# A nanobody interface with the transcriptional regulator ImmR

The starting design was a 126-residue nanobody (VHH) modelled against the HTH-type transcriptional regulator ImmR from Ruminiclostridium.

Target sequence: MNIGENLKYLRIQRNMTQKEIAKILGVATNTYTQYETNYRQPDIGTLVKLADYYMISLDILVGRMKFTA

Starting nanobody: QVQLQESGGGLVQAGGSLTLSCAVSGLTGRNIIYGWFRQAPGKEREFVAAILLVLGFTYYTDSVKGRFTISRDNAKNTVFLQMNSLKPEDTAVYYCAALTSPYFTELSSESNYDYWGQGTQVTVSS

Co-folded model of the target and the binder:
Amino acid sequence: MNIGENLKYLRIQRNMTQKEIAKILGVATNTYTQYETNYRQPDIGTLVKLADYYMISLDILVGRMKFTA
Amino acid sequence: QVQLQESGGGLVQAGGSLTLSCAVSGLTGRNIIYGWFRQAPGKEREFVAAILLVLGFTYYTDSVKGRFTISRDNAKNTVFLQMNSLKPEDTAVYYCAALTSPYFTELSSESNYDYWGQGTQVTVSS
Repeated sequence: MNIGENLKYLRIQRNMTQKEIAKILGVATNTYTQYETNYRQPDIGTLVKLADYYMISLDILVGRMKFTA
Repeated sequence: QVQLQESGGGLVQAGGSLTLSCAVSGLTGRNIIYGWFRQAPGKEREFVAAILLVLGFTYYTDSVKGRFTISRDNAKNTVFLQMNSLKPEDTAVYYCAALTSPYFTELSSESNYDYWGQGTQVTVSS
């Protein structure tokens, strides 16, 4: 699952910089930038931190939805 | 207590436009999908559109793509359905619904939605 767009959307909705989110996660700013561009996938622990920070489920965070038109 | 209240229905000529609103109260979570369903006389209720509250992703049944737009306000208390280029076959009672436990759940299945509004009538004349 490529979640970089979801992460960028959530961050911008809060008017936050990549550096600010990276600090919350305890990662380098460049590492967080790589999450937003899908060059690097966050590990499970980082996903949990993000889901907790944004107060949403992991399924919502990663876009795990089922839709048949 | 959760309450969904639709408004904005009415009579409109084919080719016209209407905006439906769904006022939501008593629902405080962020893991929510809002949906619009419709039921024409003598037919089963069918999926129209859904929006994932937190990420704003939208989903539409094929017959309304390009004509209908689901959205929500910045306060996230109200869900909208903008209906353009209306056709007589869009005539139905339109229902707002909320899905509050979205674990790999089929968004087009009415049985997965936990809360429902009372419905608002939309009538499209030729």

Numbering runs sequentially along each chain and follows no antibody scheme. All structures and outcomes here were predicted, not measured, and real binding may differ.

In CDR1, R30 and N31 lay against target I56 and hydrogen-bonded to the nearby target backbone. In CDR2, L52, V54, L55 and F57 covered a patch formed by target N6, L10, I56 and I60. CDR3 ran along the target's C-terminal loop from R64 to T68, where target F67 was surrounded by binder F47, Y59, E106, L107 and S108. Substitutions always refer to the binder.

## CDR3 beside target K66

T105V was predicted to strengthen binding and became the baseline. Threonine and the similarly shaped, nonpolar valine both only grazed target K66, so local contacts do not explain the gain. Elsewhere, binder framework residue R72 acquired a hydrogen bond to target Y9.

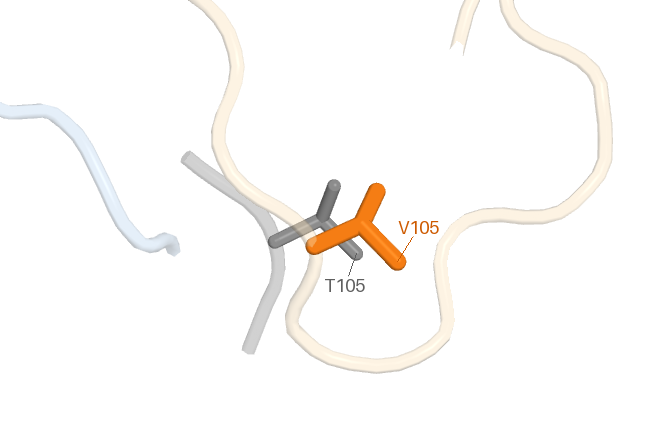
T105V, with the old side chain gray and the new one orange; target residues, blue in these close-ups, are too distant to be drawn here. Throughout, dashed lines are the polar contacts of just the one model drawn; the text counts only contacts that most of the models share.

With V105S, predicted affinity fell sharply, and valine was kept. The variant could not be placed reliably on the target. Valine's slight contact with target K66 hardly accounts for this, but the smaller, unbranched serine may have supported the shape of CDR3 less well.

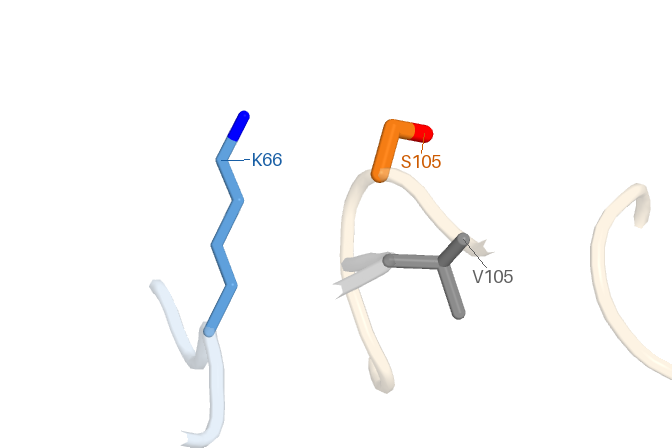
V105S overlaid on the baseline pose, beside target K66.

## CDR2 at the target's helical patch

V54I was computed to be strongly unfavorable. Valine had rested against target I56, whereas isoleucine gave no dependable binding pose. Both are hydrophobic and branched, so the site may lack room for the extra carbon.

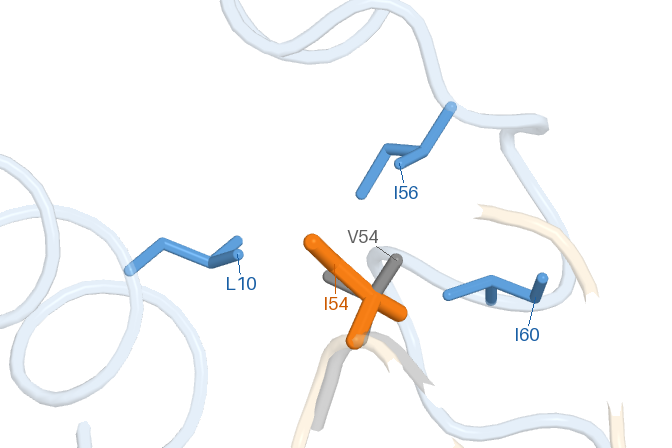
V54I with target L10, I56 and I60.

L55R was predicted to be severely damaging. Leucine had fitted against target N6, L10 and I60, and with arginine the complex became uncertain. A long, charged side chain probably suits this largely nonpolar patch poorly, since burying a charge strips away its water.

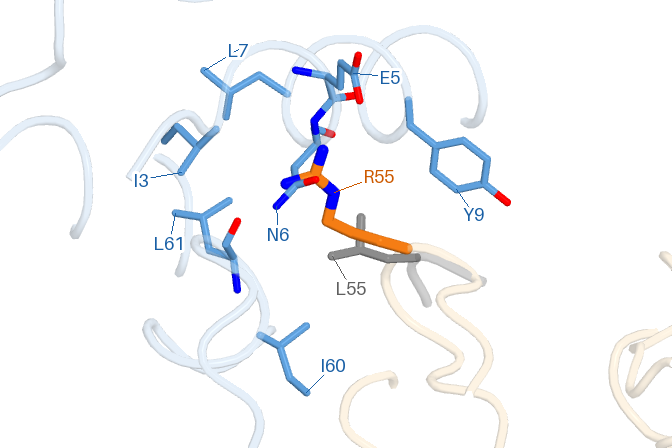
L55R superimposed on the baseline pose, among target residues including N6, Y9 and I60.

F57Y made the modelled interaction much stronger and joined T105V in the baseline. Phenylalanine had only brushed target N6 and G63 in the preceding baseline. Tyrosine both packed against N6 and hydrogen-bonded to it, suggesting that its hydroxyl anchored the ring to this polar residue. Binder I33 also gained contact with target M65, and binder L55 with target Y9.

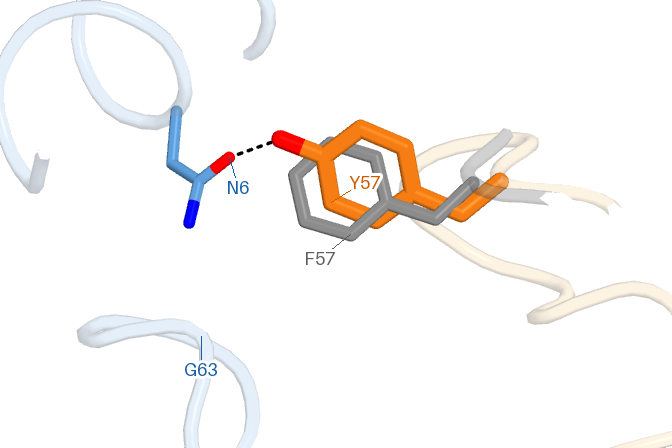
F57Y with target N6 and G63.

## Around target S57 and the C-terminal loop

N31S+P102Q+V105I was predicted to weaken binding greatly. In CDR1, N31 had packed against target I56, S57 and I60 and hydrogen-bonded to the S57 backbone, while the shorter serine only skimmed that surface. In CDR3, where the old residues had made little contact, Q102 met target S57 and I105 formed a backbone hydrogen bond with target K66. Binder Y57, however, lost its packing against target N6. No one substitution can be singled out as the cause.

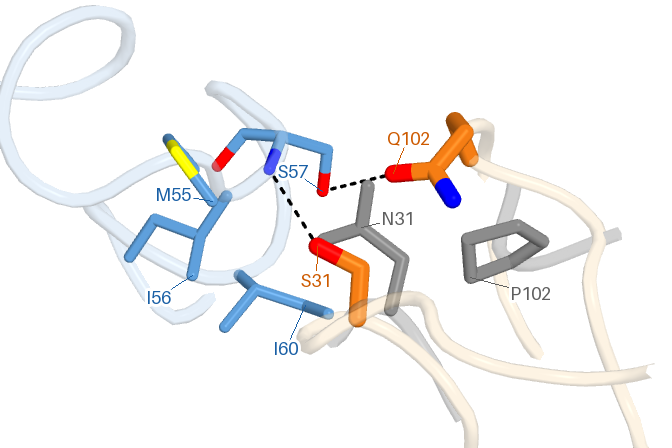
N31S and P102Q with target M55, I56, S57 and I60.

Predicted affinity dropped steeply with Y59S. Like tyrosine, serine at this CDR2 position touched target F67, and it added a hydrogen bond to the target T68 backbone. But binder F47 lost its packing against F67, as did binder F104 and E106 against target K66. The aromatic ring may help seat the target loop against these residues.

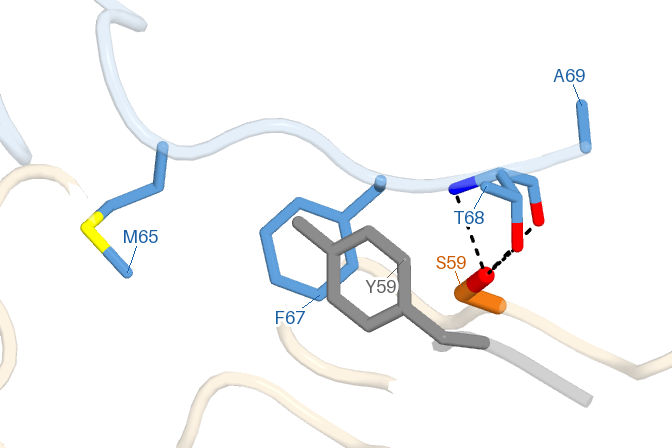
Y59S with target M65, F67, T68 and A69.

R30Y+N31R+L52F was computed to be highly unfavorable. Binder R30 and N31 had hydrogen-bonded to the backbone of target Y54 and S57, respectively, and binder L52 had rested on target I60. No trustworthy pose emerged for the variant. Crowding by bulkier side chains is plausible, but their individual effects cannot be separated here.

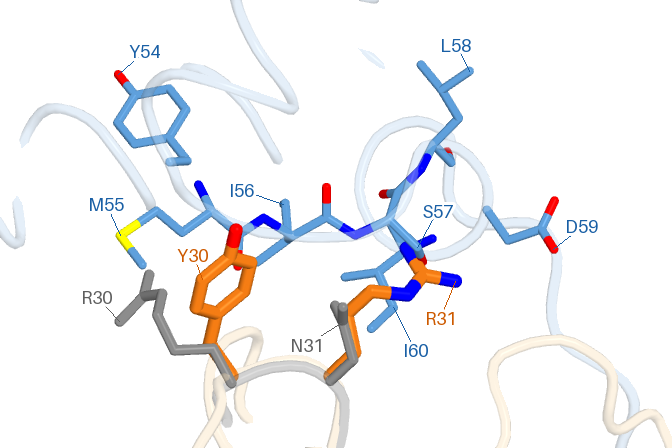
R30Y and N31R overlaid on the baseline pose, along target Y54 to I60.

L107E made the modelled interaction far weaker. This CDR3 leucine had packed against target M65 and F67 while its backbone paired with that of target K66. With glutamate, the nanobody's placement was uncertain, probably because a carboxylate is a poor partner for methionine and phenylalanine.

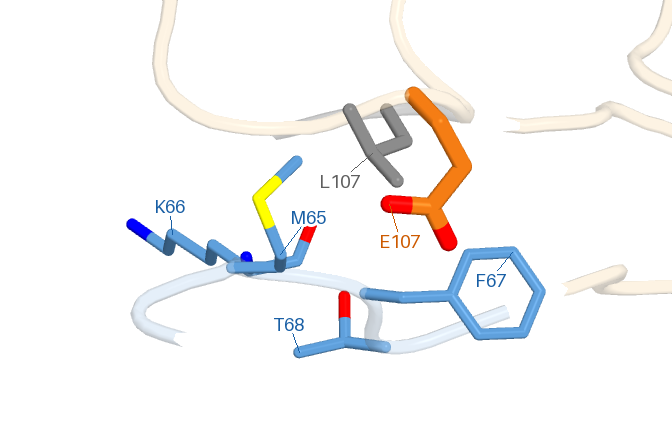
L107E laid onto the baseline pose, with target M65 to T68.

## CDR1 and the polar contacts of CDR2 and CDR3

For N31D+Y57R+E106D, predicted affinity fell by a large margin. D31 preserved the contacts of asparagine. R57 still hydrogen-bonded to target N6 but no longer packed against it. The shorter D106 kept the hydrogen bonds to target T68, yet both it and binder L107 lost their packing against target F67. New hydrogen bonds from binder S108 to target T68 and A69 apparently did not compensate.

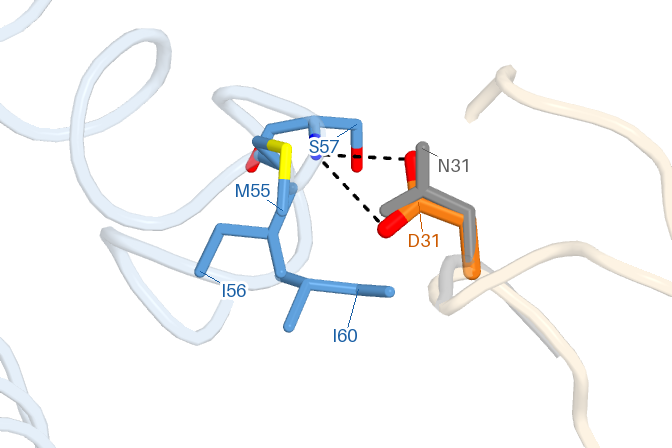
N31D within the combined variant, with target M55, I56, S57 and I60.

N31D alone was predicted to be tolerated, with essentially no change, and the baseline stayed as it was. Aspartate, close to asparagine in size and shape, kept the packing against target I56, S57 and I60 and the hydrogen bond to the S57 backbone. This points to Y57R, E106D or both as the source of the preceding loss.

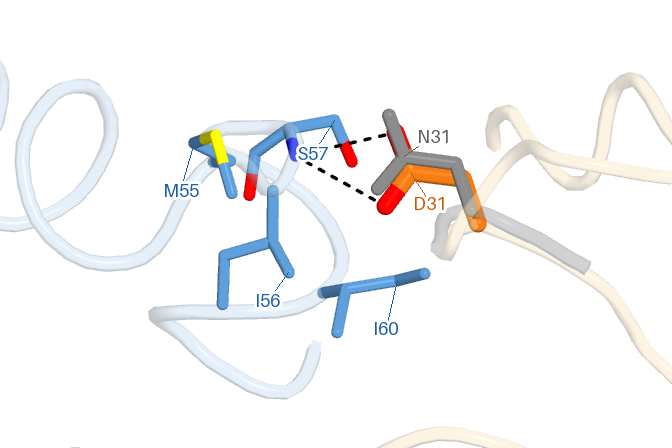
N31D alone, with target M55, I56, S57 and I60.

Y57W was predicted to weaken binding substantially. Tryptophan lay against target N6 and G63 but lacked tyrosine's hydrogen bond, and binder L55 lost its packing against N6. A larger aromatic surface seemingly could not replace a well-placed hydroxyl.

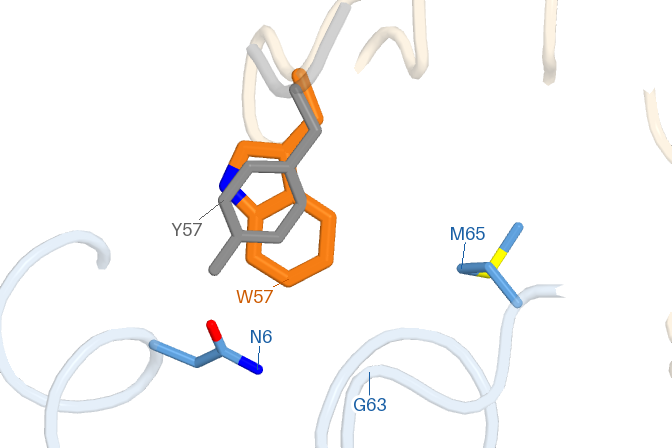
Y57W with target N6, G63 and M65.

The modelled interaction became much weaker with R30Y. Arginine had hydrogen-bonded to the backbone of target Y54, whereas tyrosine made only glancing contact with target R14, Y54 and I56. Binder N31 gained a hydrogen bond to target S57, but binder I33 lost its packing against target M65. Arginine's flexible reach to the backbone may outweigh the drawback of lying near the positive target R14.

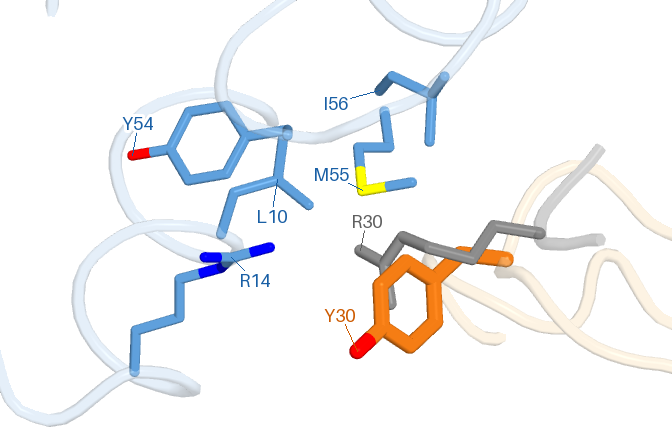
R30Y with target L10, R14, Y54, M55 and I56.

N31D+I32V+I33V was predicted to be advantageous, and all three substitutions entered the baseline. D31 again kept asparagine's contacts, and binder position 32 had no steady target contact before or after. V33 only grazed target M65, where isoleucine had packed, while binder L52 now lay against M65. Since N31D alone was neutral, the smaller valines may have helped CDR1 settle, perhaps together with the aspartate, although neither was tested alone.

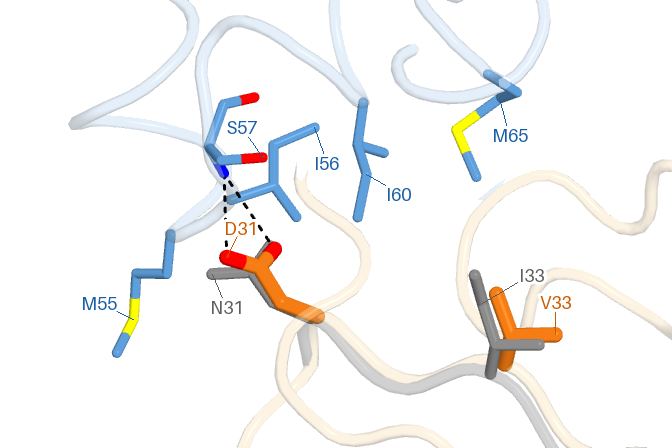
N31D and I33V with target M55, I56, S57, I60 and M65.

## The surroundings of target N6 and F67

Y57R+V105T+E106D was computed to be very unfavorable. R57 kept the hydrogen bond to target N6 without tyrosine's packing, and D106 lost glutamate's contact with target F67. T105 gained a backbone hydrogen bond with target K66, but binder R30 and D31 lost their bonds to the target backbone. The combination may have shifted the nanobody at CDR1's expense.

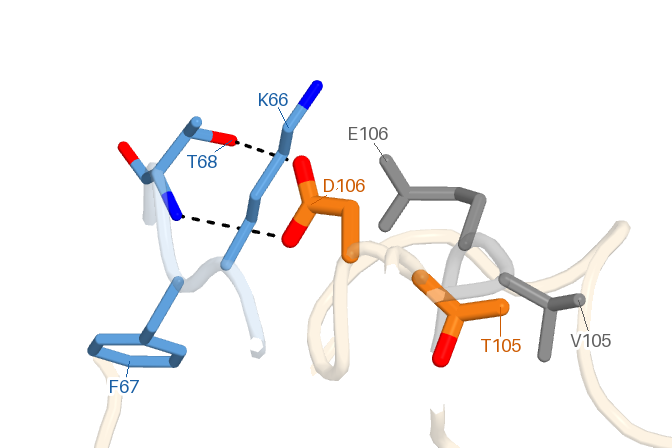
V105T and E106D with target K66, F67 and T68.

Y59L lowered predicted affinity greatly. Leucine touched target T68 and A69 as well as F67, yet binder F47 lost its packing against F67, and binder F104 against target M65 and K66. Serine had caused similar losses, suggesting that the loop's fit depends on tyrosine's shape more than on hydrophobicity alone.

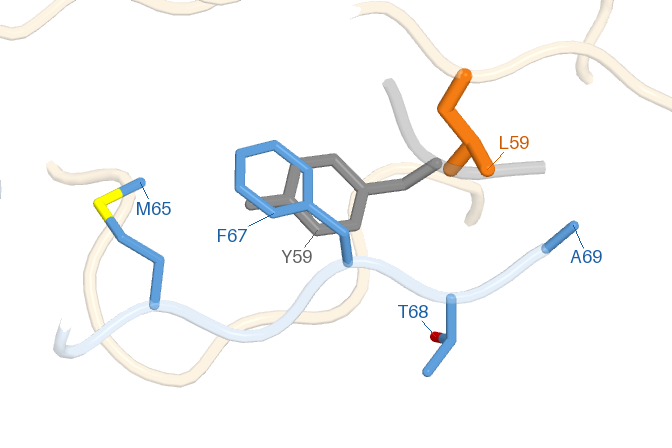
Y59L with target M65, F67, T68 and A69.

On its own, Y57R was predicted to be highly damaging. The hydrogen bond to target N6 survived, but the packing against it did not. Binder D31, F104 and L107 also lost packing against target S57, M65 and F67, respectively. Y57R could therefore account for the losses in both combinations containing it, leaving the effect of E106D unresolved.

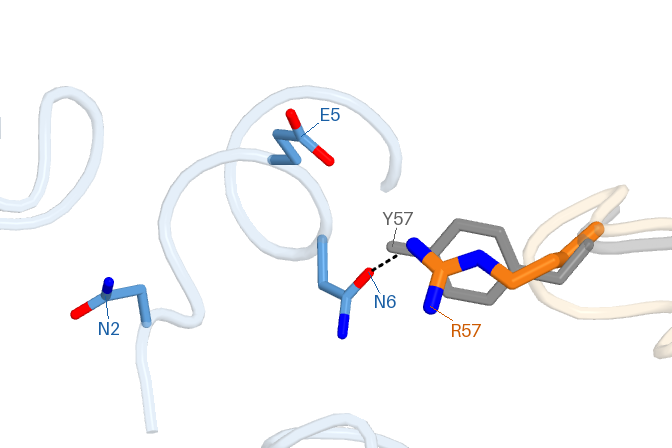
Y57R with target N2, E5 and N6.

## The whole interface

The best design was N31D+I32V+I33V+F57Y+T105V. Its interface was modelled with confidence, and its predicted binding was much stronger than that of the starting nanobody.

Final nanobody: QVQLQESGGGLVQAGGSLTLSCAVSGLTGRDVVYGWFRQAPGKEREFVAAILLVLGYTYYTDSVKGRFTISRDNAKNTVFLQMNSLKPEDTAVYYCAALTSPYFVELSSESNYDYWGQGTQVTVSS

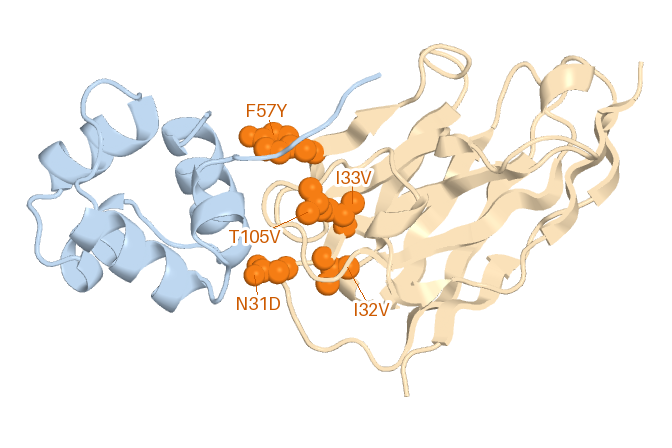
The final complex, with the target pale blue, the binder pale orange and side chains that differ from the start as orange spheres.

At the target's helical patch, the predictions favored nonpolar binder residues L52, V54 and L55, with tyrosine at 57. Of the side chains tried at 57, only tyrosine combined packing with a hydrogen bond to target N6. Around target F67, they favored aromatic binder residues F47 and Y59 and the hydrophobic L107, with binder E106 and S108 hydrogen-bonding to target T68.

In CDR1, the preferred pattern was arginine at 30 and asparagine or aspartate at 31, each reaching the target backbone. Valine was favored at binder position 105 and, alongside D31, at 32 and 33, despite little direct contact.

The predictions argued against placing charge at binder positions 55 or 107, enlarging V54, shrinking V105 to serine, or replacing R30, Y57 or Y59. New contacts were generally a poor trade when they cost the established packing around target N6 and F67.